Target, a PqqD family protein from Acidimicrobiia bacterium: MTKVGPTAEHLIETEVGGDISLYDPTSERVVVLNATASDIWRLCDGEQTLDEVIDLIAKAYDQRPDEIRPHVTTTIEQFREEGFLVS

Starting binder, a nanobody (VHH): EVQLVESGGGVVQPGGSLRLSCVASRITSDTFYAAWYRQTPGNQRDWLATILGGDRAAYADSVKGRFTVSRDNAKNTVYLQMNSLRPEDTALYYCRDTNTGYWGQGTLVTVSS

In silico complex, binder last:
Amino acid sequence: MTKVGPTAEHLIETEVGGDISLYDPTSERVVVLNATASDIWRLCDGEQTLDEVIDLIAKAYDQRPDEIRPHVTTTIEQFREEGFLVS
Amino acid sequence: EVQLVESGGGVVQPGGSLRLSCVASRITSDTFYAAWYRQTPGNQRDWLATILGGDRAAYADSVKGRFTVSRDNAKNTVYLQMNSLRPEDTALYYCRDTNTGYWGQGTLVTVSS
């Protein structure tokens, strides 16, 4: 079972109004996460599978898992492409 | 390193209410994000509720409508308000920091006549 995360240690996180901004000092880039991406980010703890993250987000947003699966999956793949997750 | 302390457990009659607290000492974060679990002897810990941003929350089907998770950032505390308690809610209740995965020591809830 593949776990999602944990998040990369070099990132500097700031939270404003519940939304996360990530500063990557190696590239000097800032990425601002919207509310949904911020919630997904918080669940990328290295202990939860993709399916578990999808189920939690679905419950928190009162949607069916299959409705929200593409969005959660795409968001996590974007985190991986940016090097934001250890796995 | 995060240390978590749960409190508020006790003995209550069926139909009663309790509010559990989870207080964190945290080094870097303004907002405390946590999940609640419970465990009966001989069983794995069961997930109950998780609080996310904007006070959005997810609940296990077994507690939805009866339990409410909330947060007080000024006190670095997450709460679990438990209403309409049943004997099957008797368990050791744990708080887990969702960012670090650390667990508290647990607080015992007994629902009994």

Residues are numbered sequentially along each chain, not by an antibody scheme. The site spans the target's helical residues from Asp39 to Leu43 and from Leu56 to Tyr61, a strand bearing Glu13 and Glu15, and loops carrying Glu9, Asp45 and Glu47. It is largely acidic, with a hydrophobic patch around Leu43, Leu56 and Ala60. All structures and binding changes described here are computed, and none has been checked by measurement.

## Mutant 1: T98N

Binder Thr98, in CDR3, only grazes target Arg42. Compared with the starting design, the binder carrying T98N shows no real change in predicted affinity. Asn98 brushes Arg42 and Asp45, so one marginal polar contact seems to replace another. The starting design remains the running best.

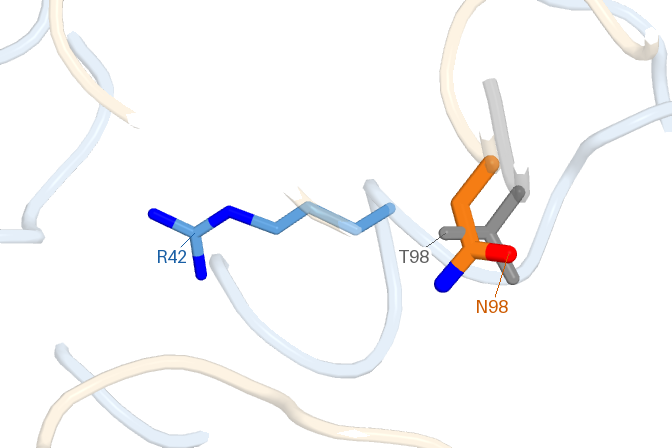
T98N beside target Arg42, with the old side chain gray, the new one orange and target residues blue, as in all close-ups. In every panel, a dashed line is a polar contact in that particular model; the text goes by what most predictions agree on, which may be fewer bonds.

## Mutant 2: L52F

Binder Leu52, in CDR2, rests against target Asp39 and Leu43. If L52F is applied, binding is predicted to fall sharply. Phe52 keeps both contacts and also reaches Ala60, so lost contacts do not explain the result. The rigid ring may fit poorly between the helices.

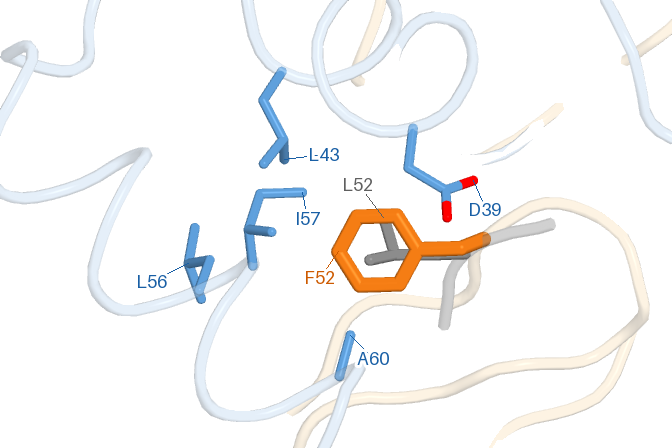
L52F with target Asp39, Leu43, Leu56, Ile57 and Ala60.

## Mutant 3: Y33D

Binder Tyr33, in CDR1, lies against target Glu15 and Arg42 and hydrogen-bonds to both. Y33D gives a much worse binder in the prediction. Asp33 forms a salt bridge with Arg42 but sits near the like-charged Glu13. The pose shifts, and binder Ala58 leaves target Lys59 and Ala60. The new ion pair probably cannot offset the lost ring and the repulsion.

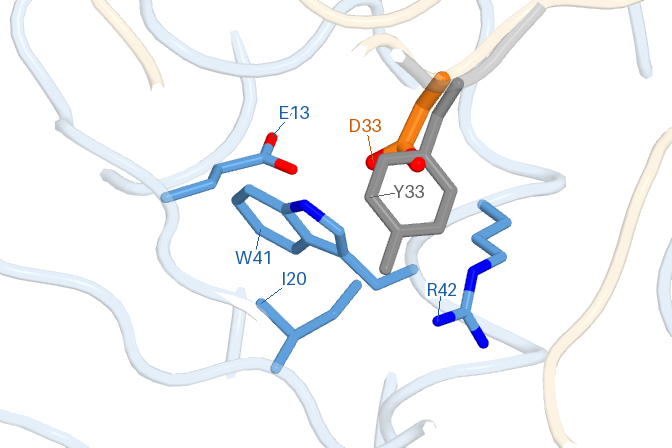
Y33D with target Glu13, Ile20, Trp41 and Arg42, the old binder superposed on the new pose.

## Mutant 4: Y33T

The same tyrosine, spanning target Glu15 and Arg42, now becomes a small neutral residue. This variant is predicted to bind the target worse. Thr33 touches Arg42 but loses both hydrogen bonds, although binder Asp30 and Thr31 gain contacts with Glu15. Threonine is probably too short to span the pair, while avoiding the charge penalty of aspartate.

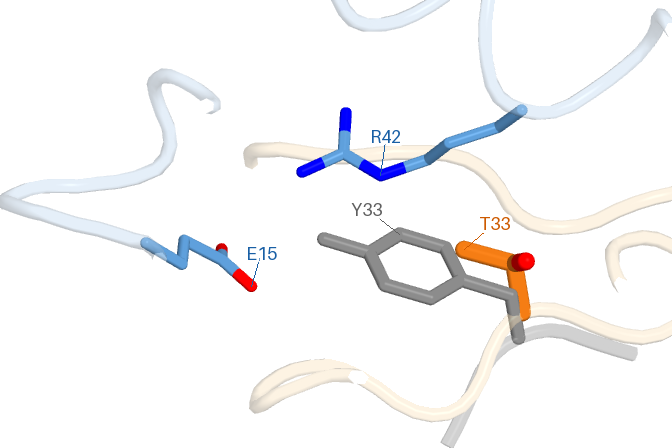
Y33T with target Glu15 and Arg42.

## Mutant 5: L52P

Proline replaces binder Leu52, which contacts target Asp39 and Leu43. L52P appears severely detrimental to predicted binding. The model finds no reliable pose, so new contacts cannot be described. Proline may distort CDR2 as well as remove leucine's close fit.

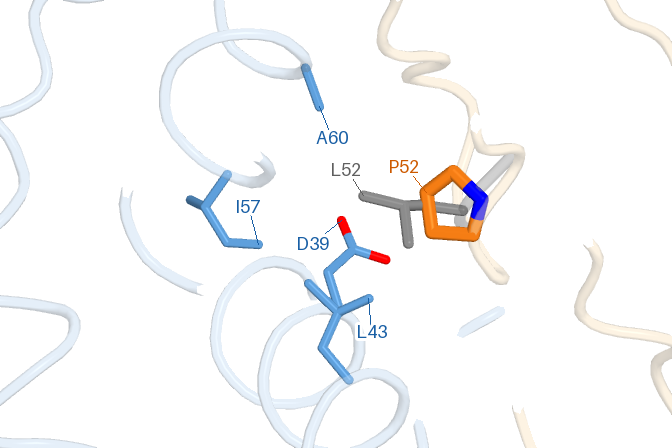
L52P superposed on the earlier design's pose, with target Asp39, Leu43, Ile57 and Ala60.

## Mutant 6: Y33H/R56G/Y59V/R96L

Binder Tyr33 engages target Glu15 and Arg42, while Arg56 pairs with Asp39 and both stacks against and hydrogen-bonds to Tyr61. Binder Tyr59 grazes target Lys59, and Arg96 pairs with Asp45. Relative to the running best, this mutant shows a large loss of predicted affinity. No dependable pose emerges. Removing two salt bridges along with the tyrosine is a plausible cause, but the edits cannot be separated.

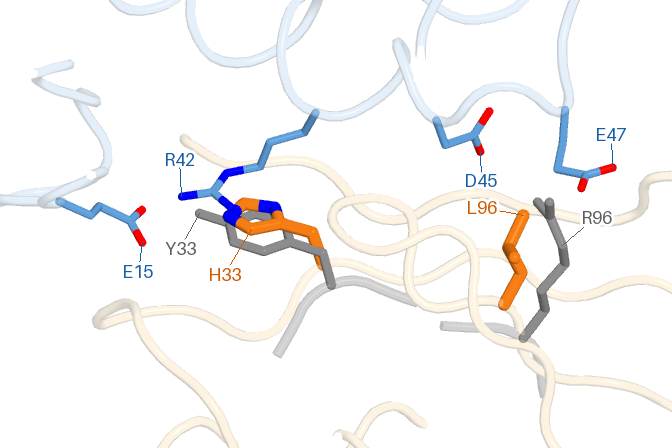
Y33H and R96L with target Glu15, Arg42, Asp45 and Glu47.

## Mutant 7: N99S

Binder Asn99, in CDR3, has no lasting contact with the target. With N99S, binding is expected to stay flat. Ser99 makes none either, which suggests that both side chains are too short to matter here. The edit is not kept.

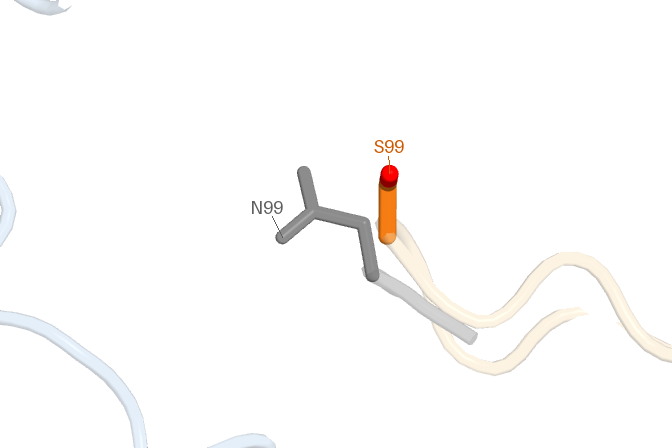
N99S, with no target residue close enough to draw.

## Mutant 8: R56V

Binder Arg56, in CDR2, forms a salt bridge with target Asp39 and lies along Tyr61, to which it also hydrogen-bonds. R56V yields a far worse predicted binder. Val56 touches only Ala60. It probably lacks both the charge to complement Asp39 and the length to cover Tyr61.

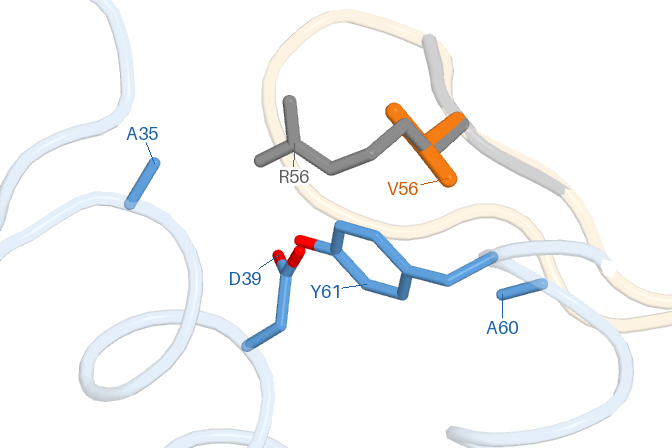
R56V with target Ala35, Asp39, Ala60 and Tyr61.

## Mutant 9: N99K

Lysine replaces binder Asn99, which makes no stable target contact. The N99K variant is predicted to bind the target better. Lys99 forms a salt bridge with target Glu13. Since serine changed little, the gain likely comes from a positive charge on a chain long enough to reach the acidic strand. This mutant becomes the running best.

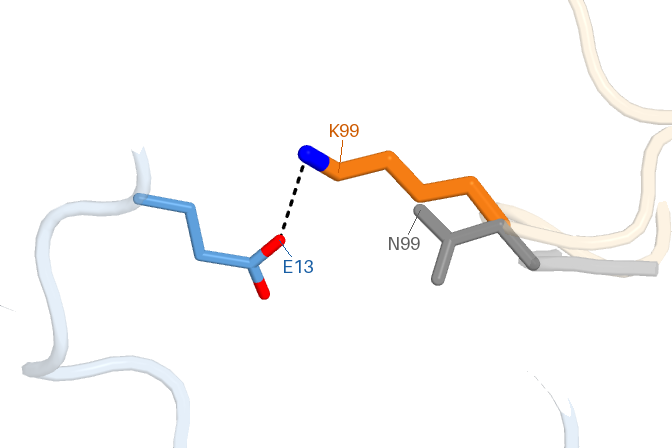
N99K with target Glu13.

## Mutant 10: D30S/R56K/A58V/G101R

Binder Asp30 skims target Glu15, and Arg56 engages Asp39 and Tyr61 while lying near the like-charged Arg42. Ala58 sits against target Leu56, Lys59 and Ala60, and Gly101 has no consistent contact. Together, the edits appear beneficial to predicted binding.

Ser30 hydrogen-bonds to the Glu15 backbone. Lys56 keeps the Asp39 salt bridge and Tyr61 packing without the close approach to Arg42, Val58 covers the same patch as alanine, and Arg101 pairs with Glu9. The pose shifts: binder Tyr37 gains a hydrogen bond to Asp45, Tyr33 loses its bond to Arg42, and Arg96 now pairs with Glu47 instead of Asp45. Better charge complementarity is a likely reason, though no single edit can be credited. All four are carried into the running best.

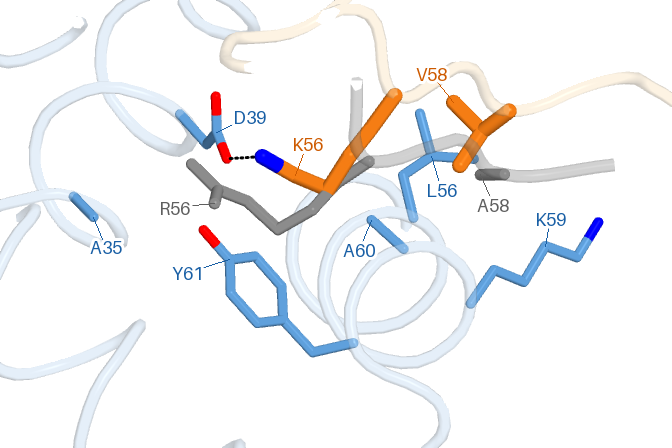
R56K and A58V with target Ala35, Asp39, Leu56, Lys59, Ala60 and Tyr61.

## Mutant 11: T50M

Binder Thr50, in CDR2, sits against target Leu43. Compared with the running best, the binder carrying T50M shows a steep drop in predicted affinity. Met50 touches both Leu43 and Arg42, but the Ser30 hydrogen bond to target Glu15 and the Tyr37 bond to target Gln48 disappear. The longer side chain may crowd the middle of the interface and loosen its edges.

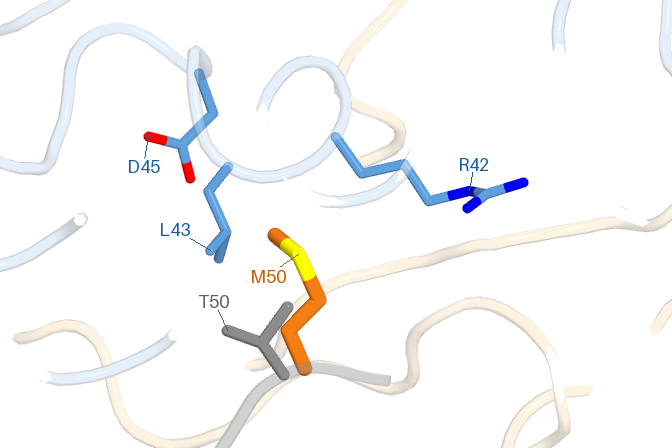
T50M with target Arg42, Leu43 and Asp45.

## Mutant 12: S29A/Y33V/L52P/T100I

Binder Ser29 grazes target Glu13, and Thr100 grazes Pro6 and Asp45. Tyr33 engages Glu15 and Arg42, and Leu52 contacts Asp39 and Leu43. If these edits are applied, binding is predicted to go down substantially. Ala29 and Ile100 remain peripheral, and Val33 loses Glu15, as does binder Thr31. Pro52 keeps Leu43 and makes a backbone hydrogen bond with Arg42, but loses Asp39. The earlier single edits make positions 33 and 52 the likeliest causes.

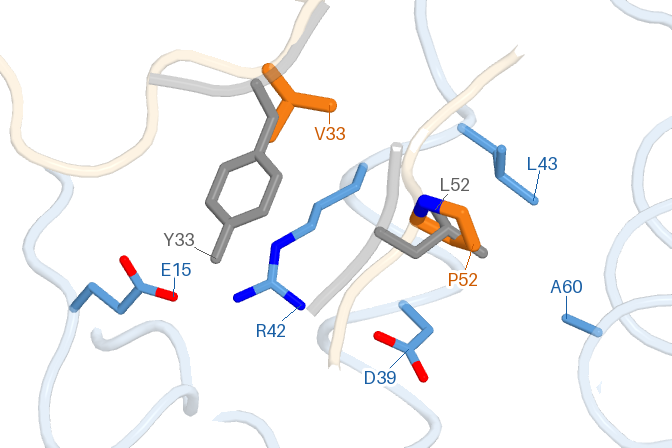
L52P and Y33V with target Glu15, Asp39, Arg42, Leu43 and Ala60.

## Mutant 13: S30I/R96V/K99Y/T100L

Binder Ser30 bonds to the target's Glu15 backbone, and Arg96 engages Asp45 and Glu47. Lys99 pairs with Glu13 and also contacts Thr7, Ala8 and Glu9, while Thr100 is peripheral. The combination makes a much worse binder by prediction. The pose moves, Tyr99 lies against Glu15, and the other new residues find no stable partner. Trading two salt bridges for uncharged side chains probably suits this acidic surface poorly.

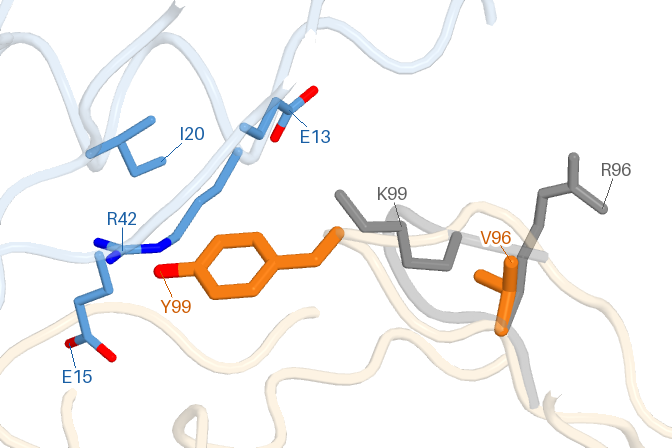
K99Y and R96V with target Glu13, Glu15, Ile20 and Arg42, the old binder superposed on the new pose.

## Mutant 14: S30Y/R96Y/T98S/K99I

Binder Ser30, Arg96 and Lys99 hold target Glu15, Glu47 and Glu13, respectively. In the running best, Thr98 hydrogen-bonds to Thr7 through backbone and side chain, and also touches Arg42 and Cys44. This variant is predicted to bind the target far worse. In a shifted pose, Tyr30 rests on Glu15 and Ile99 on Glu13, Thr14 and Ile20. Tyr96 has no lasting contact, and Ser98 only brushes Glu13. The new packing apparently cannot replace the polar network of CDR3, though individual contributions are unresolved.

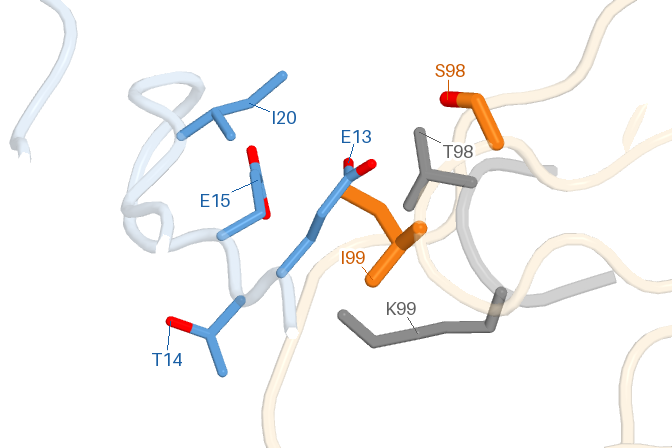
K99I and T98S with target Glu13, Thr14, Glu15 and Ile20, the old binder superposed on the new pose.

## Mutant 15: G53M

Binder Gly53, in CDR2, hydrogen-bonds through its backbone to target Asp39. G53M appears inconsequential for predicted binding. Met53 retains that bond and adds packing against Glu15, Ile20, Ser38, Asp39 and Arg42. There seems to be room for a side chain, but covering mostly polar residues may bring little benefit. Glycine is retained.

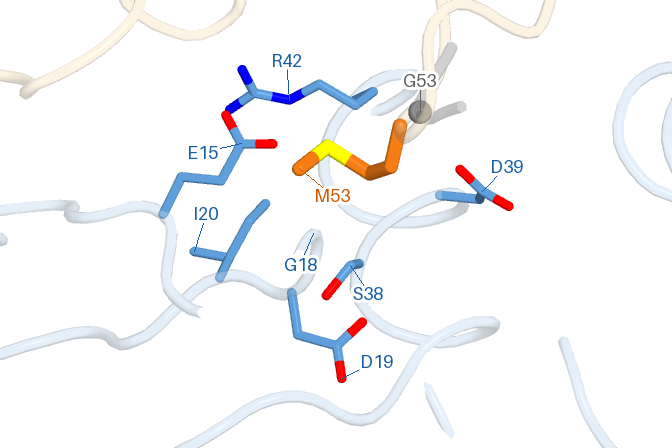
G53M with target Glu15, Gly18, Asp19, Ile20, Ser38, Asp39 and Arg42.

## Mutant 16: D97Y

Binder Asp97, in CDR3, makes only slight contact with target Asp45. Against the running best, the binder carrying D97Y shows essentially unchanged predicted affinity. Tyr97 skims Glu13 and Asp45. In CDR1, Ser30 and Tyr33 release Glu15 while Ser29, Thr31 and Tyr33 engage Glu13, so gains and losses may cancel. The edit is not kept.

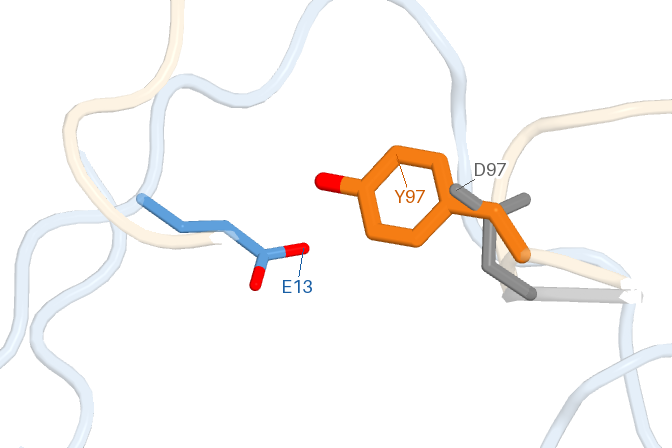
D97Y with target Glu13.

## Mutant 17: Y33T/G53S/D97Y/K99M

Binder Tyr33 contacts target Glu15 and Arg42, Gly53 bonds to Asp39, Asp97 grazes Asp45, and Lys99 pairs with Glu13. With these edits, binding is expected to go down. Ser53 adds a hydrogen bond to Asp39 and Tyr97 adds one to Glu13, but Thr33 touches only Arg42. Met99 lies against Glu9, Leu11 and Glu13 without an ion pair, and binder Lys56 loses its salt bridge to Asp39. The missing ring and salt bridges probably outweigh the additions.

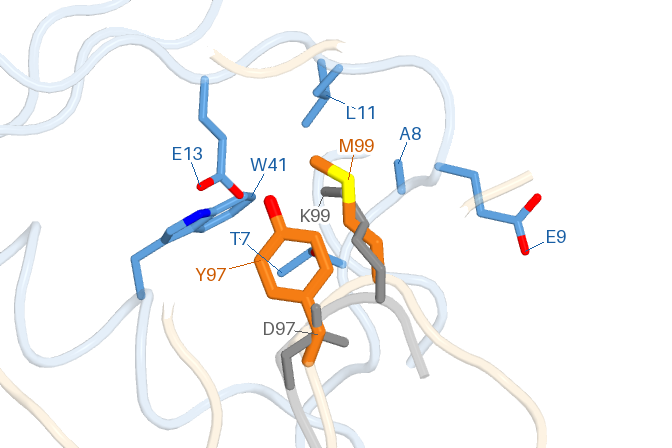
K99M and D97Y with target Thr7, Ala8, Glu9, Leu11, Glu13 and Trp41.

## What the predictions favor

The best design overall is mutant 10, which carries D30S/R56K/A58V/N99K/G101R. Its interface is modelled with confidence, and it is predicted to bind far better than the starting design.

Final sequence: EVQLVESGGGVVQPGGSLRLSCVASRITSSTFYAAWYRQTPGNQRDWLATILGGDKAVYADSVKGRFTVSRDNAKNTVYLQMNSLRPEDTALYYCRDTKTRYWGQGTLVTVSS

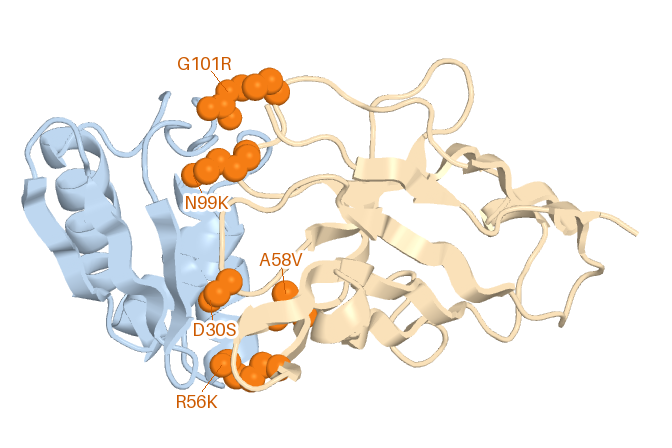
The final complex, with the target pale blue, the binder pale orange and side chains that differ from the start as orange spheres.

The predictions favor long, positively charged binder side chains facing the target's acids: position 56 for Asp39, 96 for Glu47, 99 for Glu13 and 101 for Glu9. Single edits support this at 56 and 99, whereas 96 and 101 change only in combinations. Tyrosine is preferred at binder position 33, against target Glu15 and Arg42. Small polar residues at 30, 31 and 98 supply hydrogen bonds to Glu15 and Thr7, and framework Tyr37 bonds to Asp45 and Gln48.

The hydrophobic patch appears to need a close fit, with binder Thr50 and Leu52 on target Leu43, and Val58 on Leu56, Lys59 and Ala60. Positions 53 and 97 tolerate larger residues without predicted gain. The changes to avoid are extra bulk at 50 or 52, proline at 52, a short or acidic residue at 33, and uncharged replacements for the basic residues that meet the target's acids.